A tryptophan sits midway along a helix of this toxin from Pseudomonadota, with glutamates just before it and arginines farther on. How should an antibody Fv meet such a surface?

The target: MPDRASRYRLTPLAESDLEEIWLYTLRTWSREQADSYFHTLVAAFEGLAAGTKTGRLVEIREGYLKYNIGSHVVFYRQAGQTIDIIRILHQRMDIGRHL

The starting design: VH: EVQLVESGGGLVQPGGSLRLSCAASGFTFDGSLMNWVRQAPGKGLEWVGEIIHNRWGETTHYAESVKGRFTISRDDSKNSLYLQMNSLKTEDTAVYYCARERVSFFFIPLNKRKFVPWGQGTTVTVSS VL: DIVMTQTPLSLSVTPGQPASISCKSSQSLSNDTGDTPPNWVLQKPGQSPQRLIYEASNRFSGVPDRFSGSGSGTDFTLKISRVEAEDVGVYYCMQWDKETTFGQGTKLEIK

Here is the predicted structure of the unmutated complex.
Amino acid sequence: MPDRASRYRLTPLAESDLEEIWLYTLRTWSREQADSYFHTLVAAFEGLAAGTKTGRLVEIREGYLKYNIGSHVVFYRQAGQTIDIIRILHQRMDIGRHL
Amino acid sequence: EVQLVESGGGLVQPGGSLRLSCAASGFTFDGSLMNWVRQAPGKGLEWVGEIIHNRWGETTHYAESVKGRFTISRDDSKNSLYLQMNSLKTEDTAVYYCARERVSFFFIPLNKRKFVPWGQGTTVTVSS
Amino acid sequence: DIVMTQTPLSLSVTPGQPASISCKSSQSLSNDTGDTPPNWVLQKPGQSPQRLIYEASNRFSGVPDRFSGSGSGTDFTLKISRVEAEDVGVYYCMQWDKETTFGQGTKLEIK
């Protein structure tokens, strides 16, 4: 099996999305909830990179894929042997306005 | 380089208003936890308030001593944080700093972003 | 709110001797999935605060290895193995697991 630890990358905005989600969860609920949800999202990134999870095409952006997880949608693209995590947006957000 | 620069301090009379600014550079400002912290002359550090920008709006919290008088806002398109101070009192006299806090696991597994150093602060003097 | 209590509030140290500063939190700052232990900052005379230690025990880049942090739960310690003249200033512990709070500060002076 290929090494999974280096098979995905977050863009600067996606990293900011992830940190925002963690901070919001921390202040709204607890550290335990924030860490748990963070690991859920990271597991989704790992599954998408490994091919054990599969996203759907994003019709408004050629080459982009999306994957629903929890209350969020992970937007990504294939970049050679890795995937790029482009954005992590709340499922109620207008994709065209934020993507 | 990564930095925060505070500005907008000055001399103001009690009951007056003042707006402080904090300009951020060298890091991704969106989605950050930003704080205002102050230090009265000869005293320790005192938290003033925080703001978290999220996709549904802004979440703010304030120290009891400033609640109702101070408002924190941000403009992510300008990488700027603001502190609107109204109904100023002499005990609000301080150097005001902006600061960002983050947990370490956001810079090790994701990318190698540096922690943001404290800025130089901006001085507010409230006196008759 | 989480109260951070530092001891001592002032200490005077002969150069080359060790120093130790205690910080106690009113609530545990450890969590089984990760720690949000306190940070330490140093404010040298006439300067803004500078970051020293994050998450109880990790030195920020550029911080000399004579500084070390330790602790868990409610009890945290900053140690300086050999105090130098440049270490003079006020040391604060702080937490941001909830709304940020600071210890009262510990003023370090040279004898």

Every structure and outcome here comes from computation, and nothing has been measured. HC and LC mark the binder's heavy and light chains, each numbered sequentially, while residues without a prefix belong to the target. The tryptophan is W22. Each trial modifies the current lead, initially the starting design.

## Trial 1

Q: HC I52 rests against L23 and R27, and HC W56 against H90 and R92. What do HC I52F and HC W56Y do together?

A: The pair is predicted to be harmful and is dropped. The variant has no reliable placement on the target, so its contacts cannot tell us why.

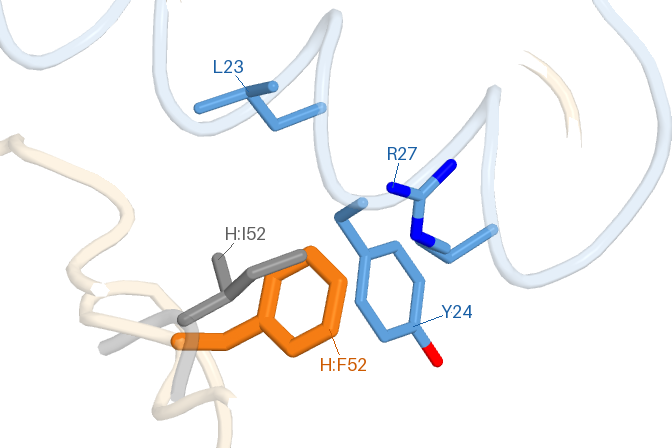
HC I52F overlaid on the earlier pose near L23, Y24 and R27, with the old side chain gray, the new one orange and target residues blue. Only one of the repeated predictions is pictured each time, with dashes for its possible hydrogen bonds; the text counts only contacts that most of the models share.

## Trial 2

Q: HC F107 and HC I108 have no steady partners, while HC R113 forms salt bridges with E15 and E19. How do HC F107L, HC I108T and HC R113Y fare?

A: They bring a predicted loss. No clear binding mode emerges, perhaps because neutral tyrosine cannot replace arginine's charge beside two glutamates.

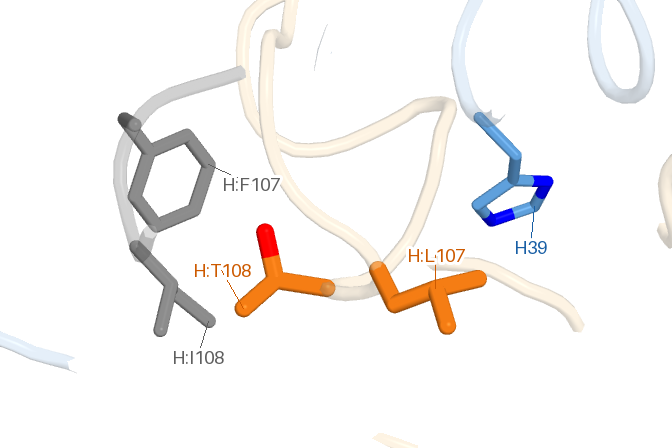
HC F107L and HC I108T overlaid on the earlier pose, with H39.

## Trial 3

Q: HC F106 nestles among L18, E19, W22 and F38, and LC T33 hydrogen-bonds to D35. What follows from HC F106G with LC T33I?

A: The combination is computed to be unfavorable, with an uncertain pose. Removing a ring from a largely hydrophobic patch is a plausible cause, though not an isolated one.

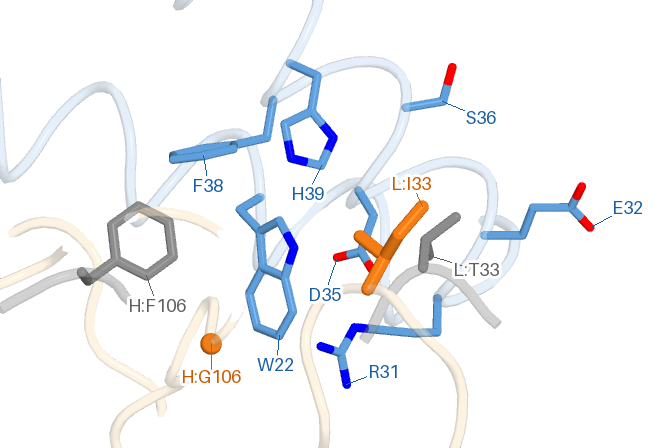
LC T33I and HC F106G overlaid on the earlier pose near W22, D35 and F38.

## Trial 4

Q: HC D30 has a backbone hydrogen bond with S16, HC V103 touches W22, and HC F105 touches W22 and F38. What about HC D30E, HC V103I and HC F105V?

A: This is a predicted loss, and the starting design stays. The pose is unresolved, but valine may be too short to cover the two aromatic rings.

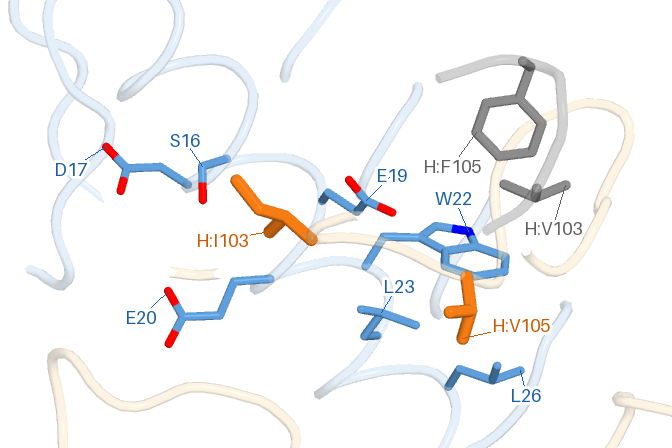
HC F105V and HC V103I overlaid on the earlier pose near E19, W22 and L23.

## Trial 5

Q: HC T28 grazes P12 and S16, HC W56 lies against H90 and R92, and LC D35 has a backbone hydrogen bond with R31. Where do HC T28D, HC W56L and LC D35L take us?

A: They are predicted to be harmful. Without a dependable pose, the cause remains open.

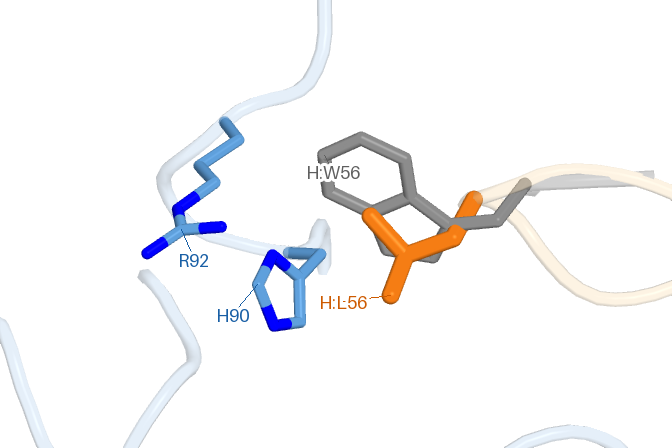
HC W56L with H90 and R92.

## Trial 6

Q: HC I52 contacts L23 and R27, whereas HC I108 and LC P37 touch nothing consistently. What happens with HC I52F, HC I108T and LC P37L?

A: The result is a predicted gain, and all three enter the current lead. HC F52 adds Y24 to its partners. The binder shifts, bringing HC W56 onto E20, I21 and Y24 while giving up some contacts with L18, W22 and F38. Broader aromatic packing along the helix may explain it, although no single substitution can claim credit.

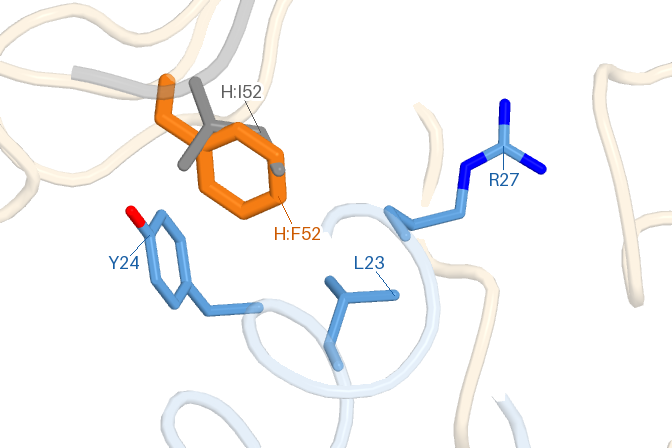
HC I52F near L23, Y24 and R27, with the old binder overlaid on the new pose.

## Trial 7

Q: HC W56 now covers E20, I21 and Y24, and HC R113 pairs with E19. What do we expect of HC W56Y with HC R113Y?

A: The predicted loss is large, and the variant cannot be placed reliably. Removing a positive charge beside E19 is again a suspect.

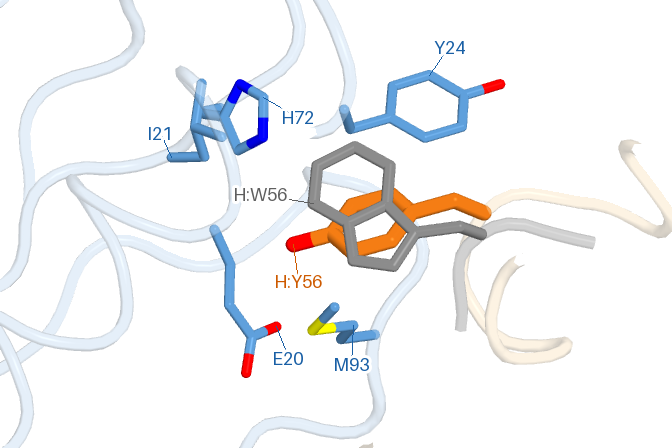
HC W56Y overlaid on the earlier pose near E20, I21 and Y24.

## Trial 8

Q: HC G31 brushes E20, HC R113 bridges to E19, and LC T33 touches and hydrogen-bonds to D35. How about HC G31S, HC R113Y and LC T33I?

A: They are computed to be strongly unfavorable, leaving no trustworthy pose. Three losing combinations now share HC R113Y, which suggests, without proving, that its salt bridge matters.

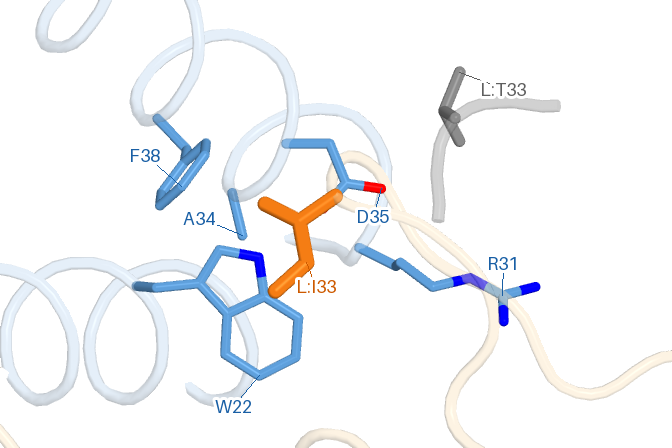
LC T33I overlaid on the earlier pose near W22, D35 and F38.

## Trial 9

Q: HC W56 sits on E20, I21 and Y24, and HC F107 on E15, L18 and E19, while LC D32 lacks a steady partner. What comes of HC W56Y, HC F107L and LC D32S?

A: The set is predicted to be helpful and is carried forward. In a shifted pose, HC Y56 meets H90 and M93, HC L107 meets Y8 and F38, and HC V103 takes over from HC F106 at E19. LC S32 hydrogen-bonds to D35, and a neutral hydroxyl probably suits that acidic neighbor better than aspartate does.

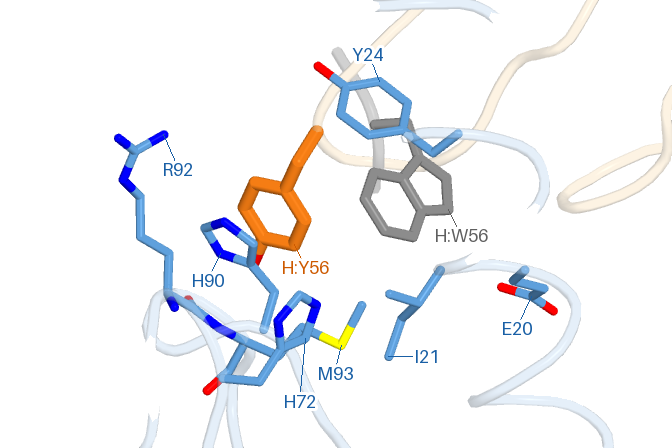
HC W56Y with E20, Y24, H90 and M93.

## Trial 10

Q: HC G31 skims E20 and L23, LC G34 skims W22 and D35, and LC K98 has a backbone hydrogen bond with R27. What is the effect of HC G31R, LC G34Y and LC K98E?

A: A large predicted loss follows. LC Y34 reaches W22, but HC R31 finds no lasting partner, and LC E98, bonded to the backbone of R31, lies near E32. The pose moves, and HC R102 loses its salt bridge to E19. That break and the repulsion between glutamates may both contribute.

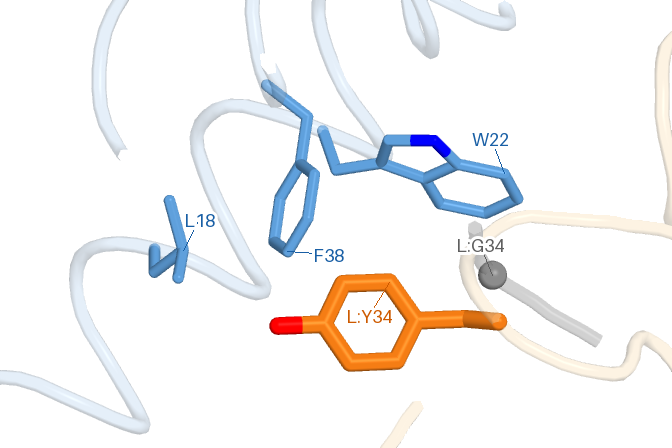
LC G34Y with L18, W22 and F38.

## Trial 11

Q: HC R55 leans on M93, while LC T33 hydrogen-bonds to D35 and touches F38. How do HC R55A and LC T33K compare?

A: They are computed to be unfavorable. HC A55 still reaches M93, but LC K33 merely rests against D35, and as the binder shifts, HC L107 also leaves F38. Losing the hydrogen bond and coverage of F38 may be the cost.

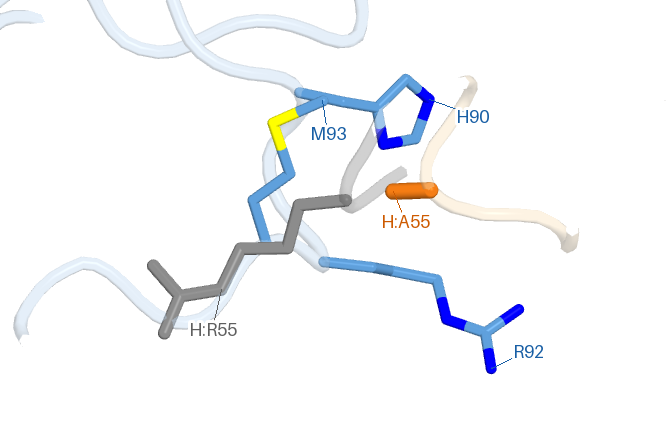
HC R55A near H90, R92 and M93, with the old binder overlaid on the new pose.

## Trial 12

Q: HC L33 lies against R27, and HC R55 against M93. What if we make HC L33S and HC R55Q?

A: The pair is predicted to be harmful. New hydrogen bonds do form, from HC S33 to E20 and from HC Q55 to H90 and R92. Yet the pose shifts, costing packing at F38 and the bond from HC V103 to E19, which may outweigh them.

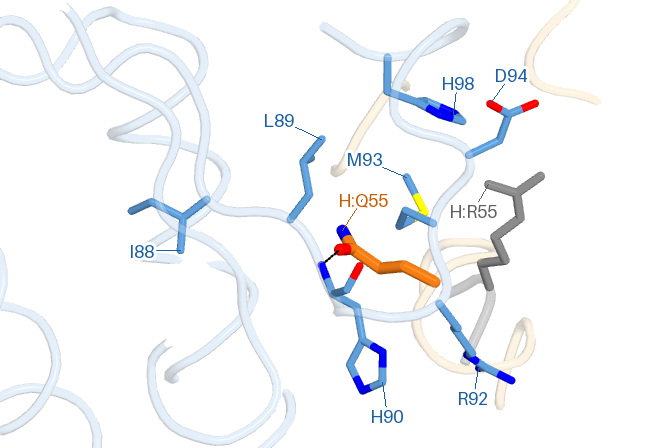
HC R55Q with H90, R92 and M93.

## Trial 13

Q: HC G31 only just reaches E20 and L23, and HC R55 contacts M93. What do HC G31R and HC R55S bring?

A: They bring a large predicted loss and no settled pose. Both trials containing HC G31R fare badly, hinting that a long, charged side chain fits poorly in this glycine's place.

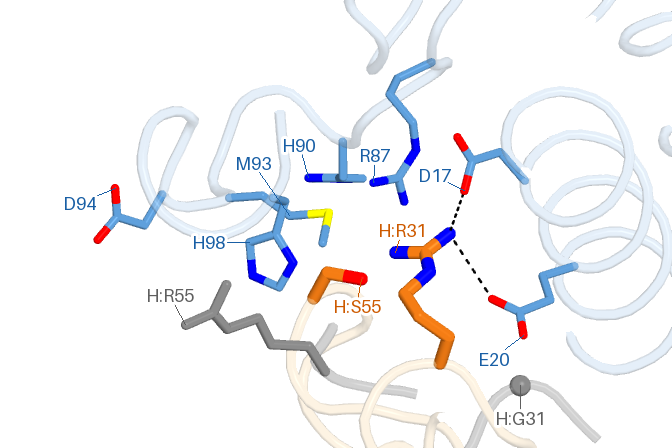
HC R55S and HC G31R with E20, R87 and M93.

## Trial 14

Q: HC R55 touches M93, and LC T33 engages D35 and F38. LC W96 touches L23 and has a backbone hydrogen bond with R27. How do HC R55Q, LC T33I and LC W96F turn out?

A: Computed to be favorable, all three join the current lead. HC Q55 keeps M93 and hydrogen-bonds to the backbone of H90. LC I33 spreads across W22, D35, F38 and H39, while LC F96 retains only the R27 bond. HC R100 also gains a salt bridge to E19. Isoleucine plausibly suits its aromatic surroundings, and here glutamine's bond comes without sacrificing F38.

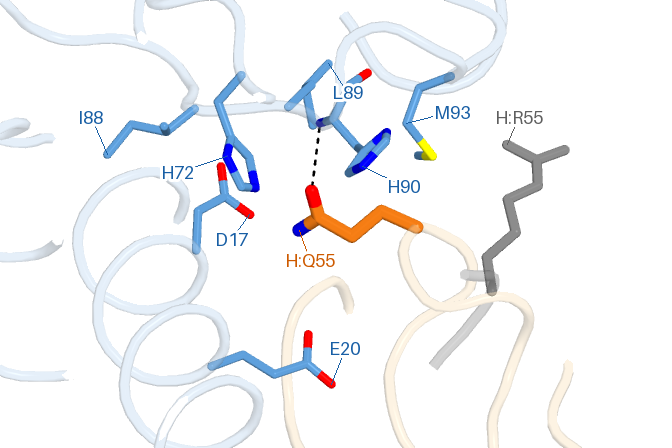
HC R55Q with L89, H90 and M93.

## Trial 15

Q: HC H53 meets E20 through packing and a backbone hydrogen bond. LC S32 hydrogen-bonds to R31 and D35 and rests against R31. What about HC H53S with LC S32T?

A: The predicted gain is large, and both are kept. HC S53 preserves the backbone bond and adds another hydrogen bond to E20, while LC T32 holds both polar partners. Nearby, HC L33 settles onto L23, HC E50 onto R27 and HC Q55 onto L89. A small hydroxyl beside E20 may let the loop seat more closely, though the two substitutions are not tested separately.

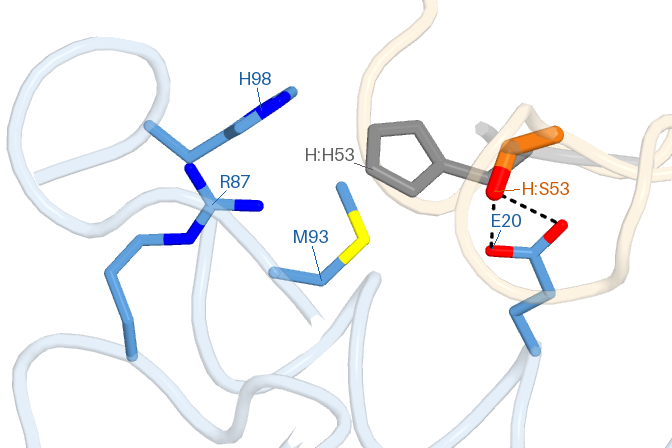
HC H53S with E20, R87, M93 and H98.

## Trial 16

Q: HC F105 contacts L18, E19, W22 and F38, LC S30 grazes R31, and LC T32 hydrogen-bonds to R31 and D35. What results from HC F105S, LC S30T and LC T32K?

A: They are predicted to be harmful and are set aside. LC T30 gains a hydrogen bond to R31, but HC S105 has no steady contact and LC K32 hardly reaches D35. The new bond probably cannot repay the lost aromatic packing and polar links.

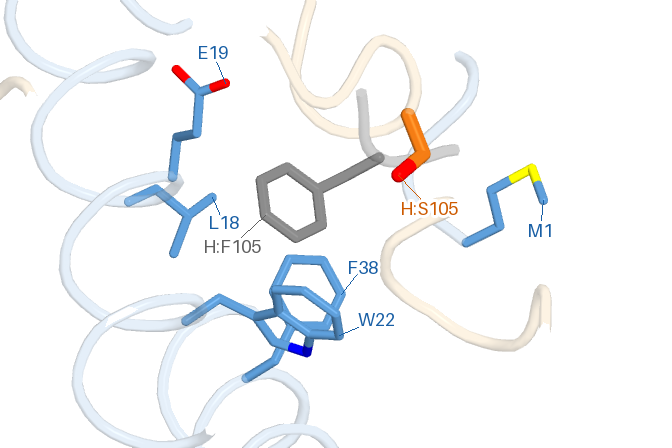
HC F105S with L18, E19, W22 and F38.

## What this target wants

The best design comes from trial 15 and represents a large predicted gain over the start. It carries HC I52F, HC H53S, HC R55Q, HC W56Y, HC F107L and HC I108T, with LC D32T, LC T33I, LC P37L and LC W96F.

Its sequence: VH: EVQLVESGGGLVQPGGSLRLSCAASGFTFDGSLMNWVRQAPGKGLEWVGEIFSNQYGETTHYAESVKGRFTISRDDSKNSLYLQMNSLKTEDTAVYYCARERVSFFLTPLNKRKFVPWGQGTTVTVSS VL: DIVMTQTPLSLSVTPGQPASISCKSSQSLSNTIGDTLPNWVLQKPGQSPQRLIYEASNRFSGVPDRFSGSGSGTDFTLKISRVEAEDVGVYYCMQFDKETTFGQGTKLEIK

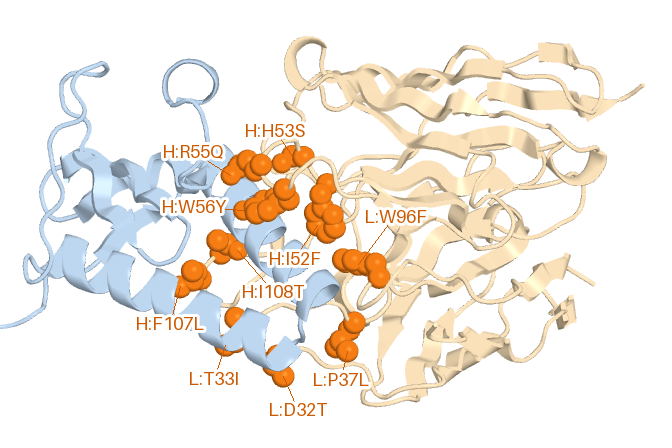
The whole final complex, with the target pale blue, the binder pale orange and side chains that differ from the start as orange spheres.

The predictions favor hydrophobic cover around W22. HC F105 spans L18, W22 and F38, flanked by HC V103 on W22 and L23 and by LC I33 on F38 and H39. The rings of HC F52 and HC Y56 cover the stretch around Y24.

They also favor specific polar partners. E19 draws the positive charges of HC R100, HC R102 and HC R113, whereas E20 takes the small hydroxyl of HC S53. R27 pairs with HC E50 and the backbone of LC 96 to 98, LC T32 links R31 and D35, and the amide of HC Q55 finds the backbone of H90.

The predictions disfavor combinations that shrink HC F105 or HC F106, replace HC R113 with tyrosine, or put arginine at HC 31, lysine at LC 32 or LC 33, or glutamate at LC 98. These are inferences from grouped substitutions, and context counts: several substitutions in the best design first appear in a predicted loss.